# Exploring a nanobody interface with a DUF493 protein

The target was a DUF493 domain-containing protein from Campylobacterales, possibly a single domain of it: MVDLNKEKLKLDYPCSWVYKIVILQDDNAKKIVKDVLGGRTHTLKASKTSKKGKFASFNIDLIVHNDEDRTYLYEILGKHSQIKMVL

The starting nanobody, numbered sequentially along its chain, was: QVKLQESGGGLVQPGGSLRLSCASSVPVSRFKVNGWYRQAPGKQRELVAGINDGGFTLYADSVKGRFTISRDDAKNTVFLQMNSLTTEDTAVYYCNAILLGSRYLPRYWGQGTQVTVSS

Co-folded model of the target and the binder:
């Protein structure tokens, strides 16, 4: 049995990181992500798992610089009222 | 340190029901997101259901209408009610939790519980 909690987070910063967000299907993902990230460079792509009737998911790929940066991005994405979940 | 322990798996006939439980060593009210994932042999682990701290839920298309995720803060447990099971639901089911408010974004997994659907 593989202990999934023992898979160590071995990040050599700066590195690429992906956040998956869930929003309402009709909401504008680009506008929402711009509200949160401002001018921070990223790639935004719809996810193939976004088949929930009224919801869509998107992957946000960007460069993170350290553990605090990575964790902070998760928090600010999760605080946005139109982002229902950050996975 | 967060520990998650699944229970409630087992062998069930098609059309049957199971309720999975995920007991947490810390109050579940501290989690921003809880999820259930599953992994069948030779397949990638997939999200089955998720719930956030506001009660918003989402489900994979393959389980929509049949499965229900819930959190019970008083019991310190996250549940997955699974109804109308089919052989395609056979997998190891893992609970998952995301805890915020630390310098790290810790993602925690249980050890898994086997669900087998066969006649």
């Amino acid at each position: 049995m593989v202990d999934l909690n023992k898979e160590k987070l071995k990040l050599d910063y700066p590195c690429s990181w992906v956040y998956k967000i869930v929003i309402l299907q009709d909401d504008n993902a680009k506008k929402i992500v711009k509200d949160v990230l401002g001018g921070r460079t990223h790639t935004l792509k719809a996810s193939k798992t976004s088949k929930k009737g009224k919801f869509a998911s998107f992957n946000i790929d960007l460069i993170v610089h350290n553990d605090e940066d990575r964790t902070y991005l998760y928090e600010i994405l999760g605080k946005h009222s139109q982002i229902k979940m950050v996975l | 340190q967060v520990k998650l322990q699944e229970s409630g798996g087992g062998l069930v006939q098609p059309g049957g029901s199971l309720r999975l439980s995920c007991a947490s060593s810390v109050p579940v009210s501290r989690f921003k997101v809880n999820g259930w994932y599953r992994q069948a042999p030779g397949k990638q682990r997939e999200l089955v259901a998720g719930i956030n701290d506001g009660g918003f839920t989402l489900y994979a298309d393959s389980v929509k209408g049949r499965f229900t995720i819930s959190r019970d803060d008083a019991k310190n447990t996250v549940f997955l009610q699974m109804n109308s099971l089919t052989t395609e639901d056979t997998a190891v089911y893992y609970c998952n939790a995301i805890l915020l408010g630390s310098r790290y974004l810790p993602r925690y997994w249980g050890q898994g519980t086997q669900v087998t659907v066969s006649s």

Every structure and outcome here reflects how a prediction model saw the interface, and none was measured in a lab.

## 1. G101T

We began with G101T in CDR3, and predicted binding was about the same. The glycine had grazed the target's E75, while threonine grazed T71 on the same helix. Neither offered much contact, and the starting design remained our baseline, the design to beat.

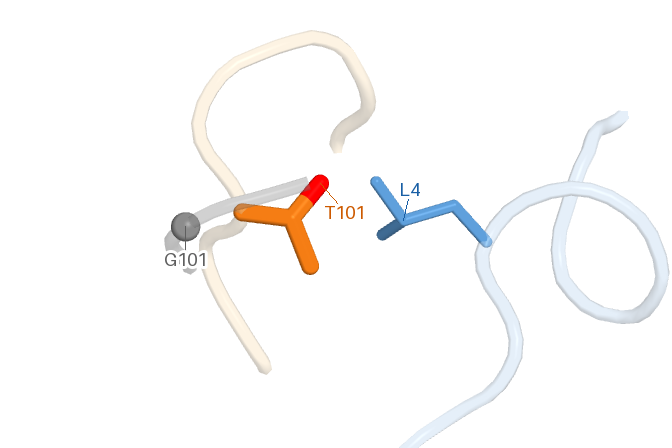
G101T with target L4, the old binder laid onto the new pose, showing the old side chain in gray, the new in orange and the target in blue. In every panel, a dashed line is a polar contact in that particular model; the description keeps to bonds found in a majority of the models.

## 2. I98E/Y104H/L105P

The CDR3 mutant I98E/Y104H/L105P was predicted to bind worse. In the baseline, I98 rested against the target's Y74, while binder residues 104 and 105 brushed the helix around R70. The mutant could not be placed reliably. A charge against an aromatic ring may have been costly, as may proline's restriction of the backbone, but we could not separate them.

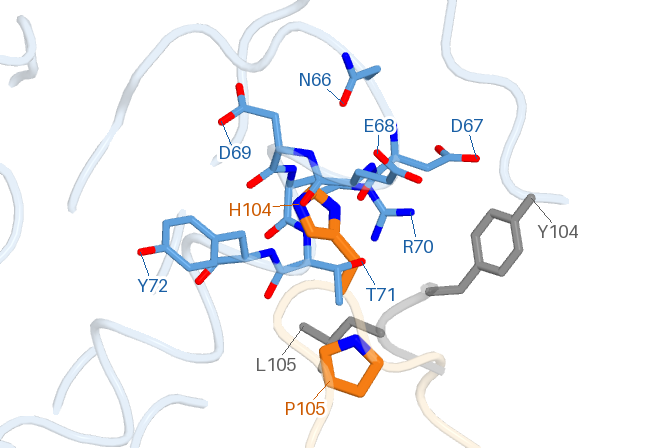
L105P and Y104H near target D67, R70 and T71, with the mutant laid onto the earlier pose.

## 3. G50I/F56D/Y104H

With G50I/F56D/Y104H, predicted binding was far weaker. In CDR2, F56 had lain against the target's F55, K84 and M85, and G50 had just reached M85. Aspartate is a poor substitute for a ring on such a largely nonpolar patch, and isoleucine needs room that glycine does not. Both were plausible causes, though no dependable pose emerged to check them.

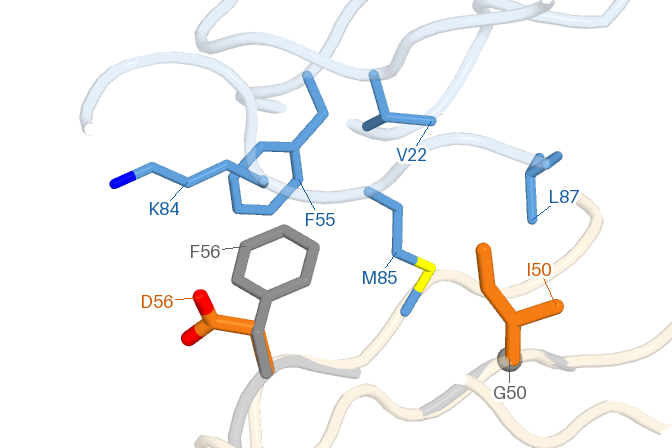
F56D and G50I near target F55, K84 and M85, with the mutant laid onto the earlier pose.

## 4. L58D/R103D/R107E

L58D/R103D/R107E was inferior by the score. The binder's L58, in CDR2, had covered target V22 and M85. In CDR3, R103 had formed a salt bridge with target E68, and R107 had skimmed N5 and L87. The new acids thus replaced a hydrophobic contact and risked repelling E68, though the mutant's placement was too uncertain to say which mattered.

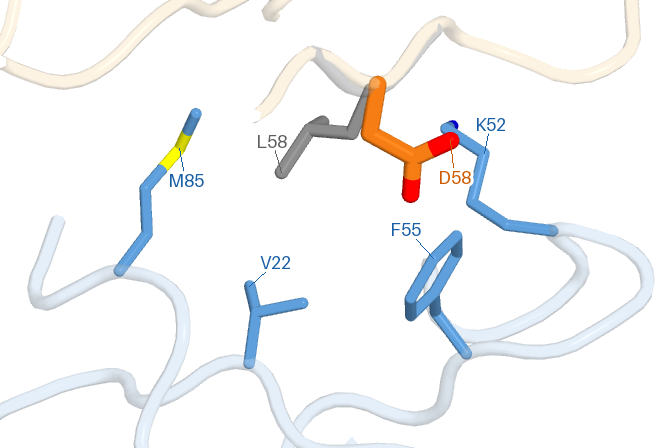
L58D near target V22, F55 and M85, with the mutant laid onto the earlier pose.

## 5. L100I

On its own, L100I in CDR3 left predicted binding essentially unchanged. Leucine had leaned on the target's Y74 and E75, whereas isoleucine, which branches closer to the backbone, held no consistent contact. Meanwhile the binder's L58 picked up target F55, perhaps offsetting the loss. We kept the baseline.

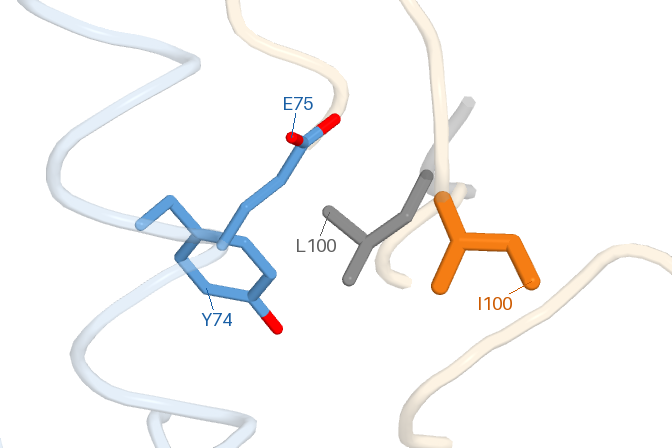
L100I beside target Y74 and E75.

## 6. G50S/Y59H/R103I

G50S/Y59H/R103I came out about level by the score. The small serine settled against target M85, which glycine had only brushed, and CDR2 position 59 stayed out of contact. Position 103 traded its salt bridge with target E68 for a backbone hydrogen bond to R70 and packing on T71. The binder's L58 also shifted from target M85 to F55. The salt bridge therefore looked replaceable, but the baseline stood.

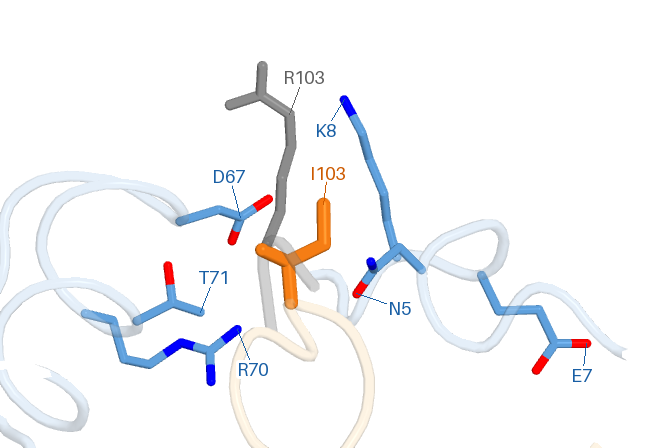
R103I with target D67, R70 and T71, the old binder laid onto the new pose.

## 7. F56E/L105V/R107N

Predicted binding was weaker for F56E/L105V/R107N, and the model found no convincing pose. The two CDR3 residues had made only glancing contacts, while F56 had been seated on the target's F55, K84 and M85. Glutamate might in principle pair with that lysine, but it lacks the ring's broad nonpolar face, which made F56E the leading suspect.

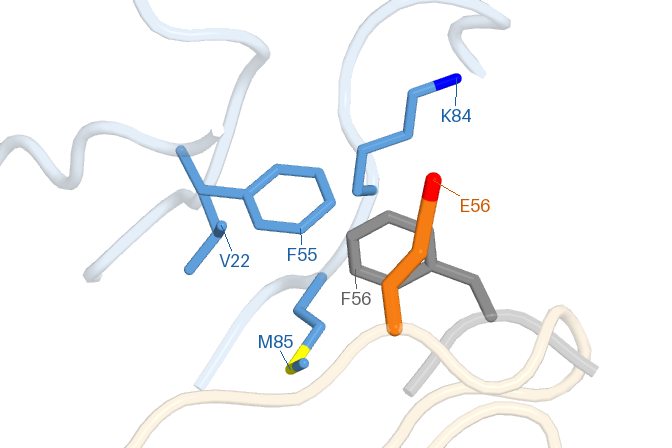
F56E with target V22, F55, K84 and M85.

## 8. G50R/L105F

The pair G50R/L105F was predicted to bind far worse. The original residues had only lightly touched target M85 and R70, respectively, and the larger replacements gave no trustworthy pose. Serine had fitted at binder position 50, but a long, charged arginine may have crowded the methionine. Phenylalanine could have contributed too.

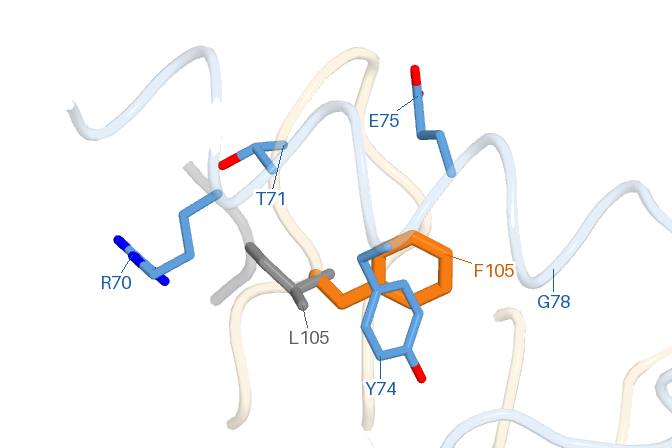
L105F near target R70, T71 and Y74, with the mutant laid onto the earlier pose.

## 9. G50Q/S102I/Y108L

G50Q/S102I/Y108L was markedly inferior by the score, and its position on the target was unresolved. In CDR3, S102 had only grazed target T71, and Y108 had grazed N5, so little direct contact was at stake. Suspicion again fell on bulk at binder position 50, beside target M85, this time from an uncharged side chain.

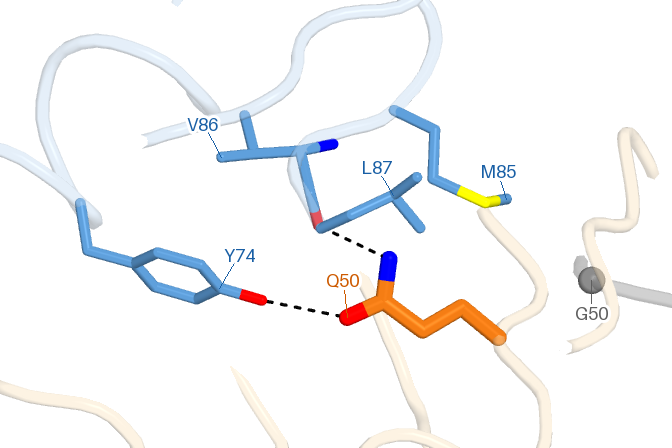
G50Q with target M85, V86 and L87.

## 10. G50E/I98V

For G50E/I98V, predicted binding was much weaker, again without a reliable pose. Valine shortened the side chain that had met target Y74, and glutamate added size and charge beside target M85. By now isoleucine, arginine, glutamine and glutamate at binder position 50 had all accompanied large losses, while serine had not. Limited space would explain that pattern, although none was tested alone.

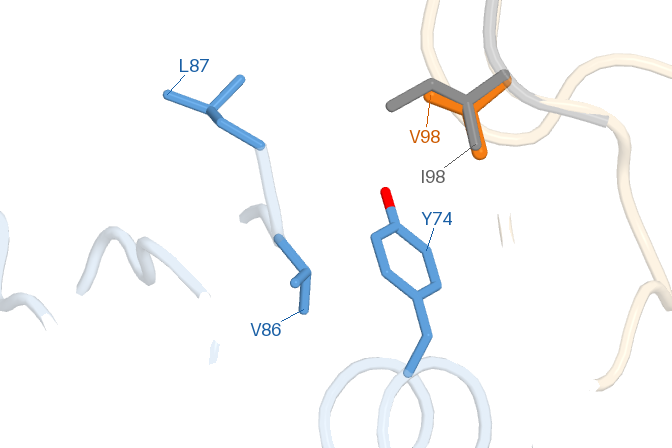
I98V near target Y74, V86 and L87, with the mutant laid onto the earlier pose.

## 11. F56A/Y104N

The mutant F56A/Y104N was predicted to bind worse and could not be confidently positioned. The binder's Y104 had been only loosely associated with target R70 and T71. Alanine at 56 introduced no charge, yet removed the ring that covered target F55, K84 and M85. Together with the acidic replacements, this suggested that the ring's packing itself mattered.

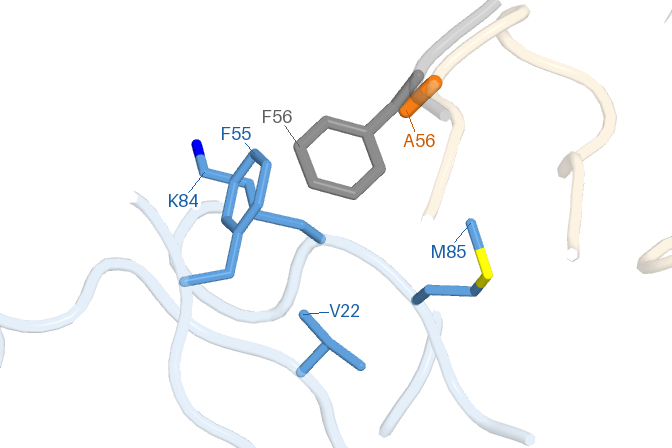
F56A with target V22, F55, K84 and M85.

## 12. L100W/Y108Q

L100W/Y108Q made little difference to predicted binding. Tryptophan gave up leucine's contacts with target Y74 and E75 and merely brushed K79, while position 108 still grazed target N5. The binder's I98 also lost Y74, but framework residues R45 and D61 gained target L4 and S50, respectively. Contacts seemed to have been redistributed without net benefit, and the baseline stayed.

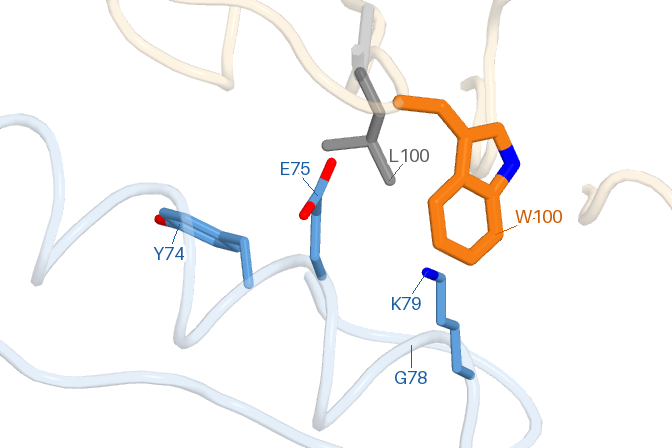
L100W with target Y74, E75 and K79.

## 13. V33L/G101V

With V33L/G101V, the score was about even. In CDR1, the longer leucine kept valine's contact with target M85 and also reached L87, a natural hydrophobic partner. Valine at 101 made no lasting contact. Elsewhere, the binder's L58 gained target F55 while its L100 lost target Y74, so the changes may have cancelled. Neither substitution was kept.

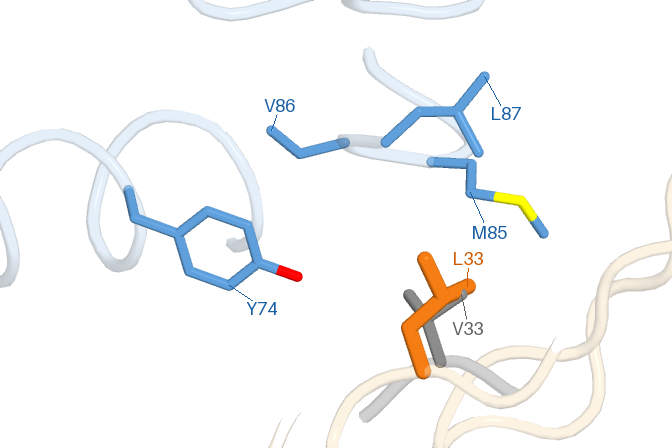
V33L with target Y74, M85 and L87.

## 14. L105M

The single substitution L105M was predicted to bind about as well as the baseline. Leucine had scarcely reached target R70, whereas the flexible methionine lay against both R70 and W17, and the binder's R45 gained target L4. The position accepted another nonpolar chain, but the extra contacts brought no clear advantage, so leucine stayed.

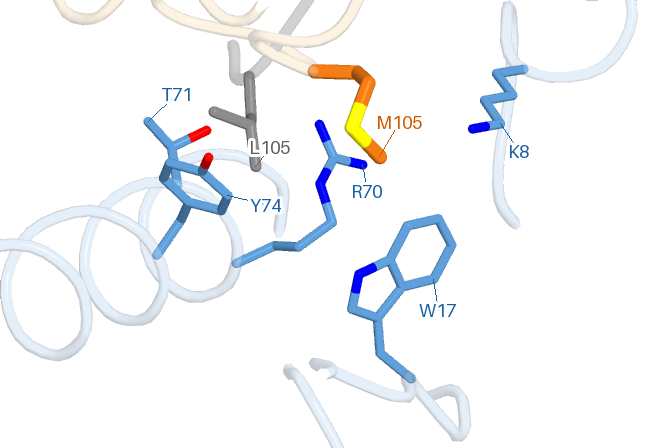
L105M with target W17, R70 and Y74.

## 15. N52K/L100I/Y108R

Predicted binding was stronger for N52K/L100I/Y108R. In CDR2, lysine lost asparagine's hydrogen bond to the backbone of target K84 but still lay against M85. I100 now rested on target T71 and Y74, where leucine had met Y74 and E75. R108 made fuller contact with target N5 than tyrosine had, and the binder's R45 gained target L4.

Closer packing on the helix and the target's N-terminal loop may have outweighed the lost bond. L100I alone had been neutral, and no single substitution could take the credit. All three entered the new baseline.

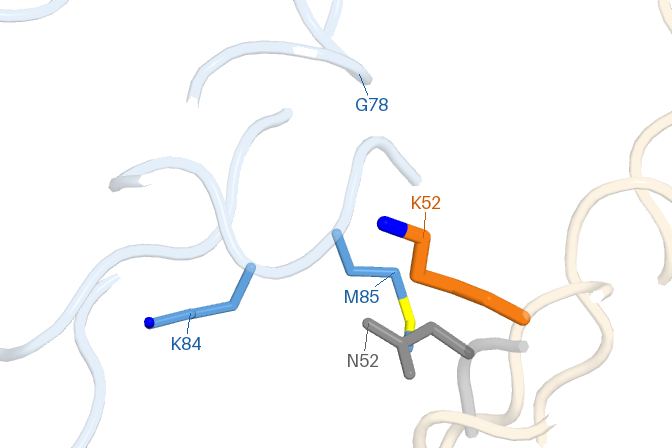
N52K with target G78, K84 and M85.

## 16. P106R

Adding P106R in CDR3 made predicted binding far stronger. Curiously, proline had packed against target W17, while arginine had no steady partner on the target. The gains appeared nearby: the binder's I100 reached target E75, and the backbone of its L105 formed a hydrogen bond to target R70.

Proline restricts backbone shape, so removing it may have let the loop settle along the helix. The contacts did not show whether arginine in particular was needed. This mutant became the baseline.

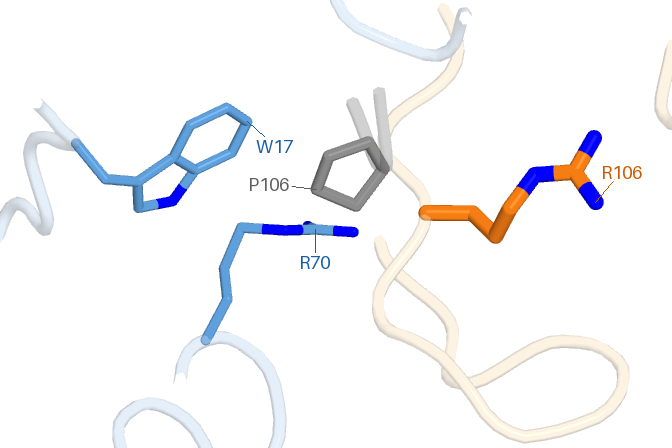
P106R with target W17 and R70.

## 17. G101T/Y104S

G101T/Y104S was superior by the score. Position 101 had no regular target contact before or after. At 104, the bulky tyrosine had only skimmed target T71, whereas serine formed hydrogen bonds with D67 and R70. A short side chain bearing a hydroxyl seemed well suited to approaching this charged part of the helix.

G101T had been neutral on the starting design, which pointed toward Y104S, though serine was never tested alone. Both were carried forward.

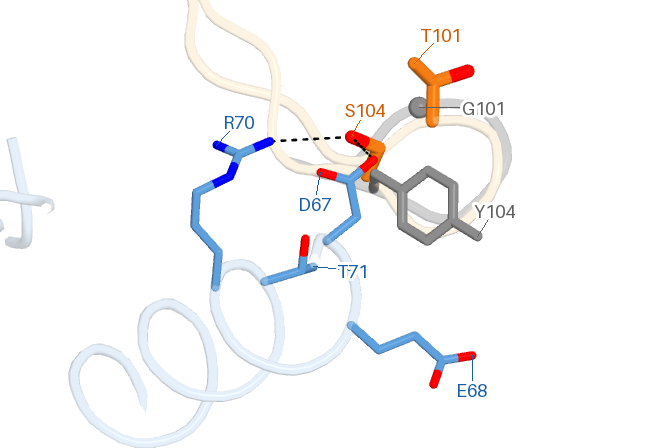
Y104S and G101T with target D67, E68, R70 and T71.

## 18. T57K

T57K in CDR2 left the score about where it was. Although it sat between the binder's contacting residues F56 and L58, neither threonine nor lysine engaged the target consistently. The side chain probably pointed away from the interface, and the baseline was unchanged.

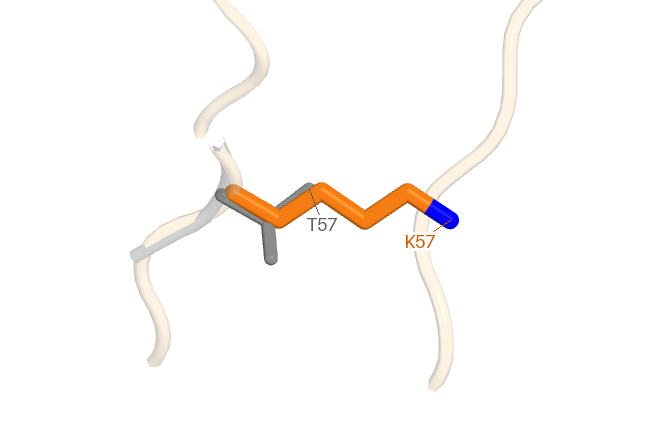
T57K, with no target residue close enough to be drawn.

## 19. L105Q

The L105Q mutant was predicted to bind far worse. In this baseline, L105 made backbone hydrogen bonds to target R70 and T71 and packed against T71 and Y74. Glutamine preserved those contacts and even added a hydrogen bond to R70, but the binder's S104 lost its bond to target D67.

A polar amide may have been costly against the tyrosine ring, or may have disturbed the neighboring serine. The contacts only partly explained so large a drop, and leucine was retained.

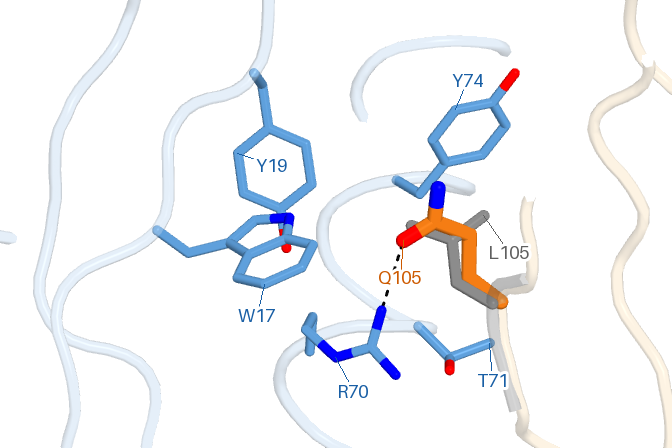
L105Q with target W17, R70, T71 and Y74.

## What the predictions favored

The best design was mutant 17, carrying N52K/L100I/G101T/Y104S/P106R/Y108R. It was predicted to bind far better than the start, with a confidently modelled interface.

Its sequence was: QVKLQESGGGLVQPGGSLRLSCASSVPVSRFKVNGWYRQAPGKQRELVAGIKDGGFTLYADSVKGRFTISRDDAKNTVFLQMNSLTTEDTAVYYCNAILITSRSLRRRWGQGTQVTVSS

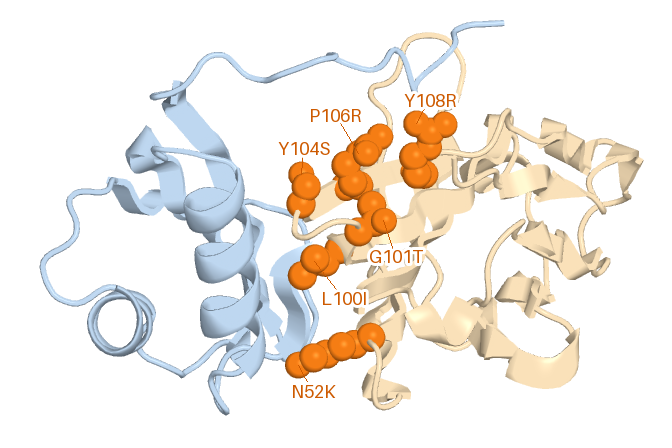
The whole final complex, with the target in pale blue, the binder in pale orange and side chains that differ from the start as orange spheres.

On the target's strands, the predictions favored nonpolar cover for V22, F55, M85 and L87, supplied by the binder's V33, L47, F56 and L58. Binder R107 added a hydrogen bond to the backbone of target L87. In the N-terminal loop, target L4 and N5 were held by the binder's R45, Y94, R108 and W109, combining packing with a backbone hydrogen bond.

Along the target's helix, they favored aliphatic side chains at binder positions 98, 100 and 105 against T71, Y74 and E75, with binder K32 also lying on Y74. The small, polar S104 paired with target D67 and R70, and the backbone of binder L105 bonded to R70 and T71. The clearest single gain came from replacing the binder's P106 with arginine, apparently by improving its neighbors' fit.

The clearest thing to avoid was glutamine at binder position 105. Evidence from combined substitutions also argued against anything much larger than serine at 50, losing the ring at 56, and acids at 58 or 98. Overall, the predictions favored a binder that kept the hydrophobic strand patch covered and let CDR3 lie closely along the helix.